# Side-chain replacements in a minibinder against a flavin reductase like domain-containing protein

The target was a flavin reductase like domain-containing protein from Alphaproteobacteria.

Target sequence: MYYATEKNDHGLSYNPIKACVVPRPIGWITSVSPDGLINAAPYSFFNMLSYSPPYVLFSGGGHVEDQKEKDSVANVRATGEFVYNMATWDQRDQMNNTGLIVDRAVEELAETGLEALPSKLVSPPRIKGAPVHLECKLHEIVNLPGKDATSTHQAVFGLVVGVHIADDAITAEGIFDVARYKPLSRLGYKDYAWTDESVIFQMEKRTPEEMSDKAPKSSE

Starting binder sequence: MTSEELSDLIEELIEKKDAAEKGELDIEQLEKLVEVILSAQNYVDAIDMAGENGEGAGLDEEDEKNAHRLNLLSPAVWKVLDAKEEAAEKAKQ

The two are predicted to dock like this:
């Protein structure tokens, strides 16, 4: 099937576009208001964008009234700081429940089964139990315009200034074995996946010389 | 907008889709209709996205049903509009 996004006449049960961009890493973002209130929310529009220096992106938006910014985006705009927490299978319920948490004191996070740990270079806390935390400073917020305010998103670009990796995930060879934590990805609709060793394979990069030996030939 | 308001809008759009299929709407009316359907689709998708990212409640069961009904209206109305635009273009020649 084919449809133009301008017409949006796909005729399917649900909008298929989010199911076309998978698997998506989950940005489990902590931020604080200028008044010190914590927000924690998972973002399925998240990724690593570069690595020297490292940059990440999360995109938030929504509709629900004339409030054009979500609480995480508003906090980052006001404070210039956020923390990425890696979402894993073991914390899947806690991650999902943070979707209902807005403007909470640190003590109130315990109602979701979460424990906050201090960050080193930024004010937002880290979520205890996540095997990776990235402390980020705001680089830029880019508006992704929609038809109106209800469909406008903000892409939040962050420079990673601090990295936390669980010691138990580092092998004797000094390799980070993230698969042991079963990091979560978002698929389309209500679907998630996790990564473990059963779905991981290695690819060897070939030289141009090796590729010409593998050029398509008439066989079989 | 509430779930009830969305439901009421979709019932109105169904009536207009039925009128379109009977040939009772002109090109300008059909253009308005596809624009309203698209705006409603964008509204529903924004609610769904907010829920997905933990920024709102997302779609409840009634809203999901209405989203599906709305998505079915779009191709039906576009089919009529495209046919009328093609006929009007041929009549100019």

None of these binders was made or assayed, and all structures and effects on binding are computed predictions.

1. The first variant combined L38->F, Q41->H, N71->H and D82->I. In the starting binder, L38 grazed target E6 to N8 and K147, Q41 hydrogen-bonded to target N8, N71 lay against target H10 and bonded to the S13 backbone, and D82 formed a salt bridge with target K7. The set was expected to hurt binding severely. No reliable pose emerged, so the loss could not be traced to any one replacement.

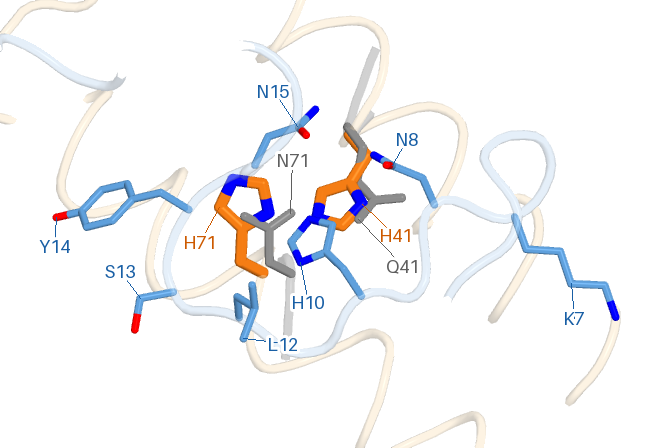
Binder N71->H and Q41->H near target N8, H10 and S13, with old side chains in gray, new ones in orange and target residues in blue. Dashes in these pictures mark polar contacts in a single prediction; the text follows the consensus of the predictions, so the two can differ.

2. Y43->T changed a binder residue with no stable target contact, while N71->V replaced the amide beside target H10 and S13. This pair was expected to hurt greatly, and the binder could not be placed with confidence. Valine cannot make a side-chain hydrogen bond, which may have mattered, although removing the tyrosine could also have disturbed the binder's fold.

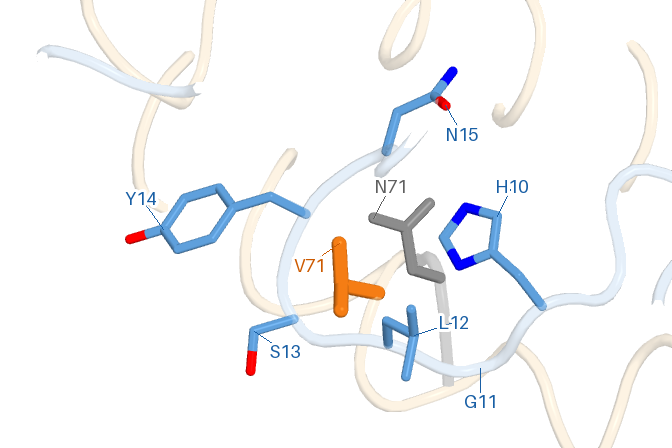
Binder N71->V near target H10 to N15, with the variant overlaid on the earlier design's pose.

3. The single replacement P75->K altered a residue of binder helix 3 that rested on target G11. It was expected to help, and the variant became the incumbent. K75 kept the G11 contact while its neighbours shifted: binder S74 and W78 gained hydrogen bonds to the backbones of target N8 and K7, respectively, and binder N71 reached target G11. The bond from N71 to target S13 and the contact of S74 with target D9 were lost. Since proline distorts helices, its removal probably let helix 3 settle better against this target loop.

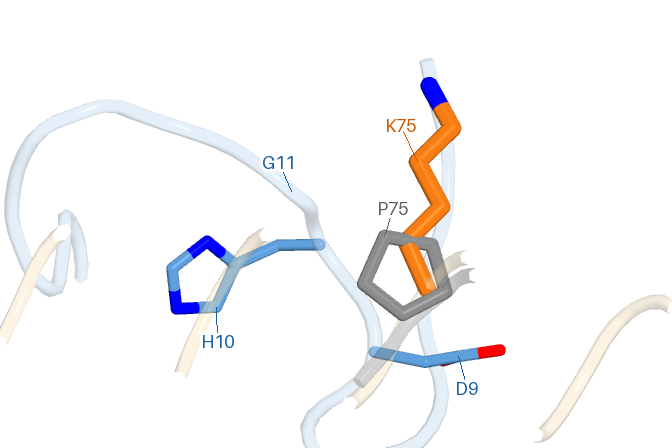
Binder P75->K beside target D9, H10 and G11.

4. E52->D and N53->D came together at the end of binder helix 2. In the incumbent, E52 formed salt bridges with target K18, R24 and R186 and a hydrogen bond with S44, while N53 leaned on target Y43. The pair was expected to help and was carried forward. The shorter D52 retained the bridges to K18 and R186. D53 stayed against target Y43 and added hydrogen bonds to target S44 and, through its backbone, K70, although binder E55 lost its hold on Y43. The new bonds may have outweighed the losses, but neither replacement was tried alone.

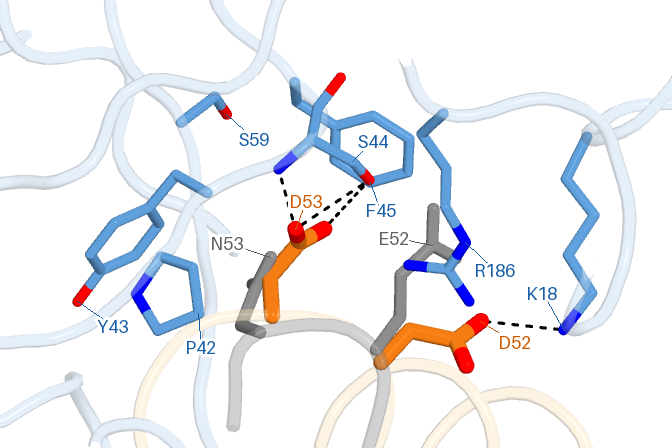
Binder E52->D and N53->D among target K18, Y43, S44 and R186.

5. The next variant carried A50->Q, H68->Q, N71->S and W78->E. The backbone of A50 had bonded to target K70, while H68 touched target S13, N71 met target H10 to L12, and W78 covered target K7 and D9. Together the replacements were expected to hurt badly. Q50 reached target V64 and S71 bonded to the target G11 backbone, but Q68 made only glancing contact and E78 sat near the like-charged target D9. Charge repulsion and the loss of aromatic packing were plausible causes.

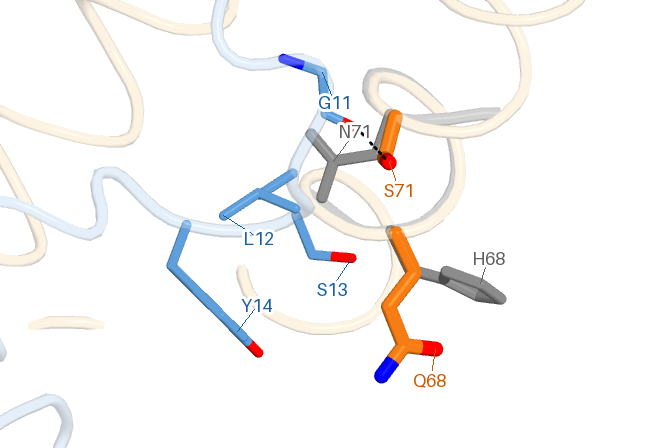
Binder N71->S and H68->Q near target G11 to Y14, with the old binder overlaid on the new pose.

6. I47->L, A50->V, D52->L and D53->T were applied together. I47 had no lasting contact, A50 bonded to target K70, D52 paired with target K18 and R186, and D53 engaged target Y43, S44 and K70. The combination was expected to hurt by a wide margin. L47 found target V64, but V50 and T53 only skimmed the surface and L52 had no steady partner. The likeliest explanation was the loss of the salt bridges and hydrogen bonds around position 52, where leucine cannot complement the target's basic residues.

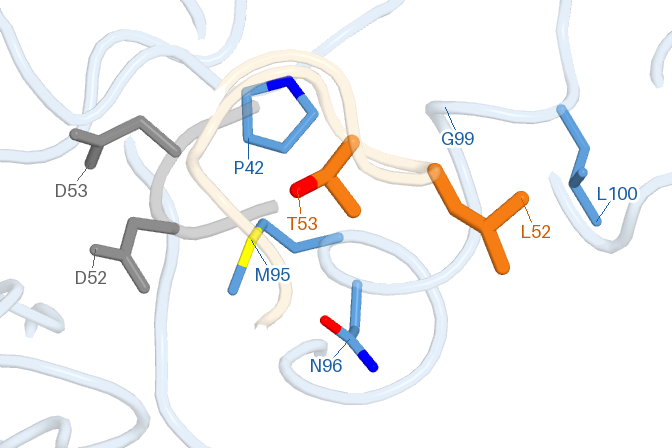
Binder D53->T and D52->L with target P42, M95, N96, G99 and L100, the old binder being overlaid on the new pose.

7. Another variant joined L38->K, D45->L, A50->T and H68->Q. Beforehand, L38 brushed target E6 to N8, D45 hydrogen-bonded to target N15, A50 bonded to target K70, and H68 rested on target S13. These changes were expected to hurt severely, and they yielded no dependable model of the complex. Leucine could not have preserved the side-chain bond to N15, but its share of the damage was unresolved.

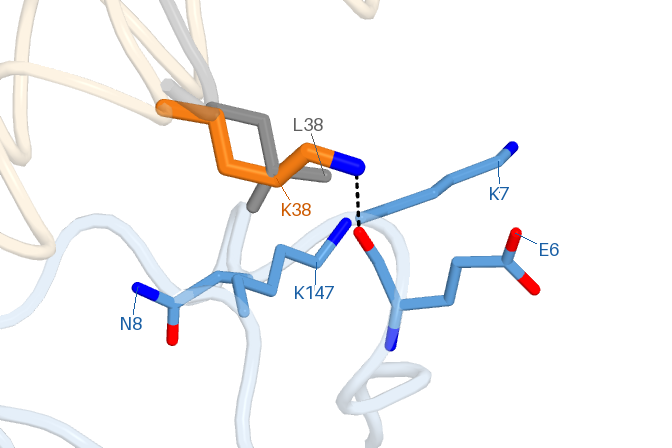
Binder L38->K near target E6, K7, N8 and K147.

8. D45->S, A46->S, I47->V and D48->N covered a continuous stretch of binder helix 2. D45 had bonded to target N15, A46 lightly touched target S151, I47 lacked a steady partner, and D48 formed a salt bridge with target K18. The group was expected to hurt greatly. With the pose uncertain, one could only infer that removing the acids facing N15 and K18 was costly.

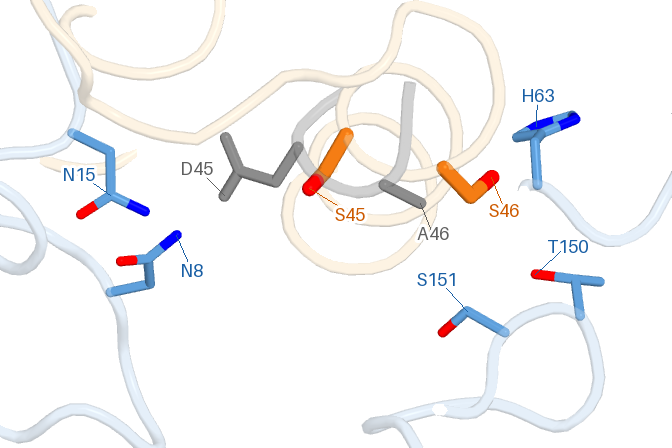
Binder D45->S and A46->S near target N15, H63 and S151, with the variant overlaid on the earlier design's pose.

9. The binder next received L38->Y, Y43->H, D48->H and G54->S. L38 and Y43 had made little or no contact, whereas D48 paired with target K18 and G54 shared a backbone hydrogen bond with target P42. On balance, the replacements were expected to hurt. Y38 gained contacts with target T5, N8 and K147, and H43 grazed target V64. S54 lay against target P42 and Y43 without the backbone bond, and H48 lost the salt bridge. The added packing apparently did not repay these polar losses.

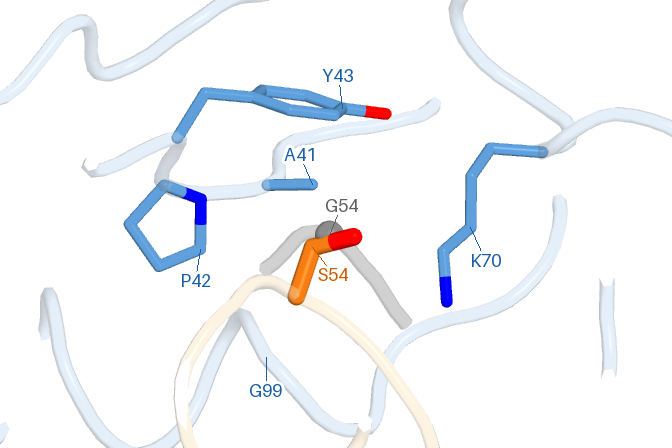
Binder G54->S beside target A41, P42, Y43 and K70.

10. S74->M replaced a binder serine that hydrogen-bonded to the backbone of target N8. It was expected neither to help nor to hurt, and the incumbent stood. M74 lay against target D9 instead, suggesting a roughly even exchange of a hydrogen bond for packing.

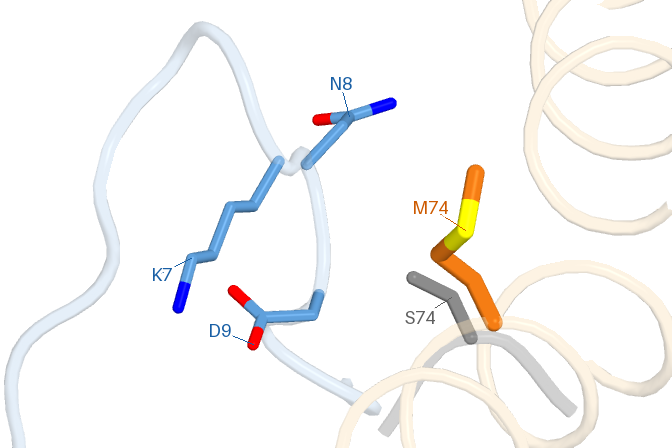
Binder S74->M beside target K7, N8 and D9.

11. Q41->S shortened a binder side chain that pressed against target N8 and bonded to its backbone. This replacement alone was expected to hurt severely. S41 scarcely reached N8, and binder S74 also lost its bond to that residue; new contacts at binder D52 and D53 did not compensate. Glutamine's length was probably needed to secure this target loop.

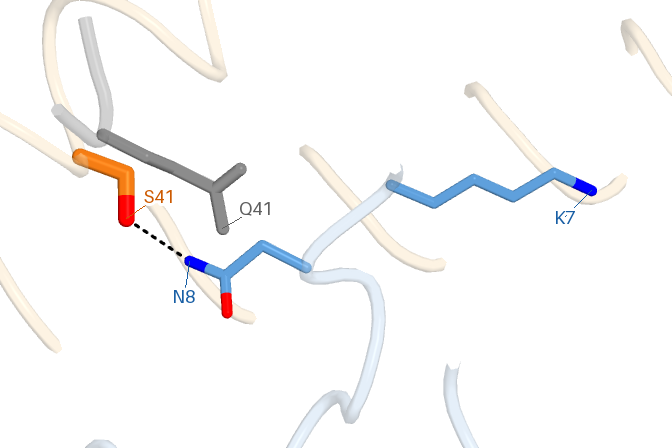
Binder Q41->S next to target K7 and N8.

12. In A46->E, a longer, acidic side chain took the place of a binder alanine that just reached target S151. Predicted binding was essentially unchanged, so the replacement was not retained. E46 nevertheless contacted target H63 and S151 and hydrogen-bonded to H153. The cost of stripping water from a carboxylate may have offset these gains.

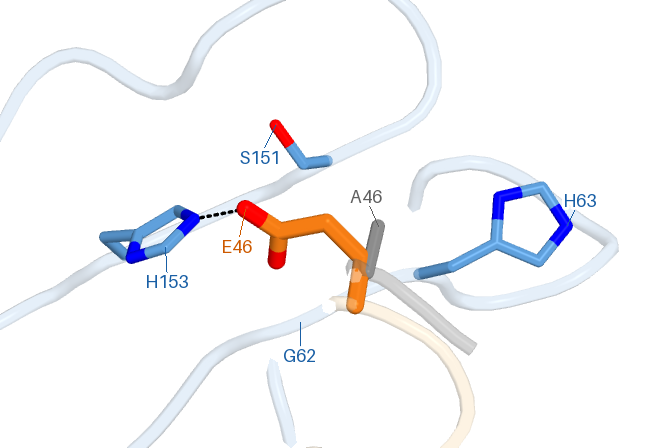
Binder A46->E among target G62, H63, S151 and H153.

13. N42->Q was paired with D82->Q. N42 had touched target K147, and D82 formed a salt bridge with target K7 while lying near the acidic target D9. The pair was expected to hurt. Q42 preserved the K147 contact, but Q82 hardly met K7 or D9. The salt bridge thus seemed worth more than relief from the nearby like charge, though an effect of Q42 could not be excluded.

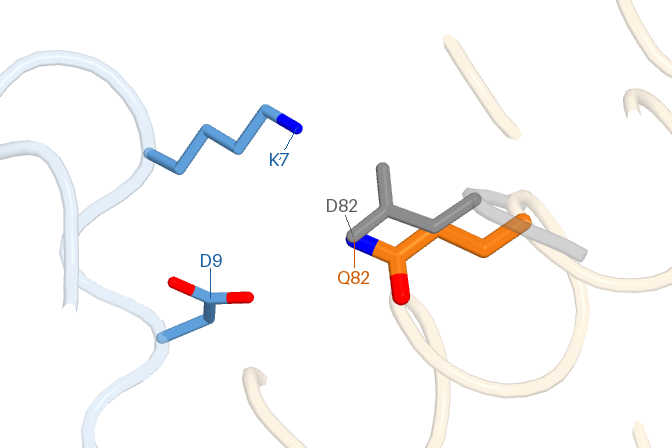
Binder D82->Q near target K7 and D9.

14. D18->S, Y43->F, D53->N and W78->M were made together. Binder D18 and Y43 had no stable target contacts, D53 engaged target Y43, S44 and K70, and W78 covered target K7 and D9 and bonded to the K7 backbone. The result was expected to hurt greatly. S18 and F43 still had no steady partners, while N53 met target Y43, F45 and S59. M78 kept the packing but not the hydrogen bond, and the links from binder S74 to target N8 and from binder D82 to target K7 disappeared. A loosened helix 3 was a plausible cause, although no replacement was isolated.

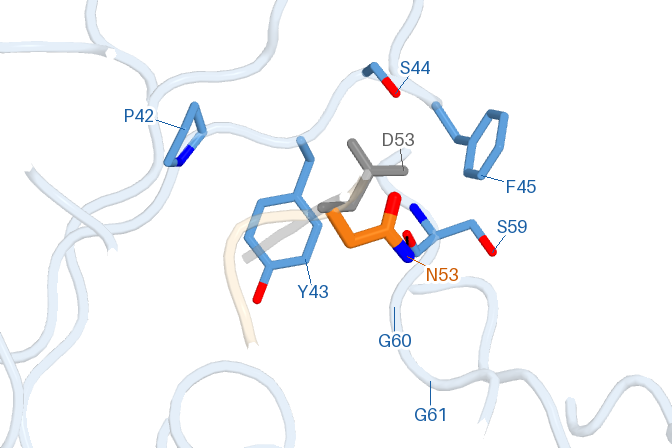
Binder D53->N among target Y43, S44, F45 and S59.

15. A46->E and D53->N were combined with D60->Y and A91->E. In the incumbent, A46 grazed target S151, D53 engaged target Y43, S44 and K70, and binder D60 and A91 had no steady contacts. This set was expected to help, and it became the incumbent. E46 packed and hydrogen-bonded with target H63 and H153. N53 lay against target Y43, F45 and S59 and bonded to the F45 and G61 backbones, while binder M49 and A50 gained contact with target G62. E46 and N53 may have jointly improved the fit around target G61 to H63, since E46 alone had been neutral. Y60 and E91 made no stable contacts, leaving any contribution from them unexplained.

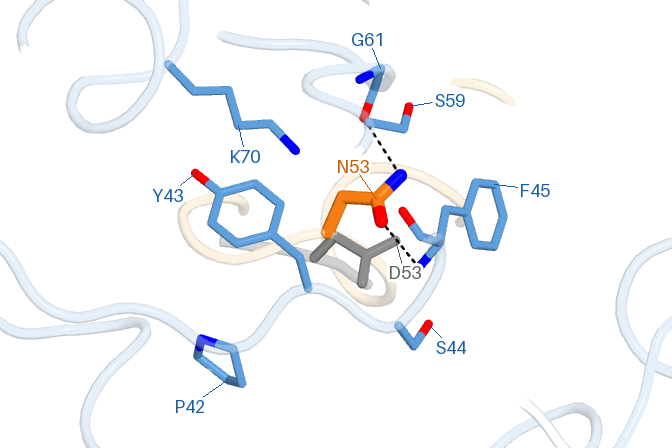
Binder D53->N among target Y43, F45, S59, G61 and K70.

Variant 15 was the best design overall and was predicted to bind far better than the start, with a confidently modelled interface. It carried A46->E, E52->D, D60->Y, P75->K and A91->E, position 53 having returned to asparagine.

Final binder sequence: MTSEELSDLIEELIEKKDAAEKGELDIEQLEKLVEVILSAQNYVDEIDMAGDNGEGAGLYEEDEKNAHRLNLLSKAVWKVLDAKEEAAEKEKQ

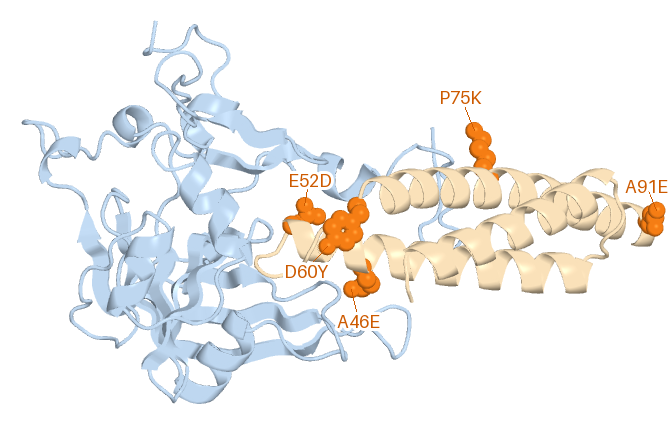
The final complex, with the target in pale blue, the binder in pale orange and side chains that differ from the start as orange spheres.

The predictions favored a binder that held the target loop from K7 to N15 with helices 2 and 3. The clearest evidence, from single replacements, supported glutamine at binder position 41, long enough to reach the target N8 backbone, and lysine over proline at 75. Grouped replacements suggested keeping binder H68, the amide of N71 and tryptophan at 78, which offered both packing and a hydrogen bond. They also favored binder acids at 45 for target N15, at 48 and 52 for the basic patch of target K18 and R186, and at 82 for target K7.

Around the end of helix 2, the favored designs had asparagine or aspartate at binder position 53 and glycine at 54, making hydrogen bonds to the target backbone. Glutamate at 46, facing target H63 and H153, accompanied a gain only in combination, and binder position 74 accepted either serine or methionine. The predictions disfavored shortening binder Q41, as well as sets of replacements that removed the interface acids or exchanged W78 for methionine or for an acid beside target D9, even when new contacts formed elsewhere.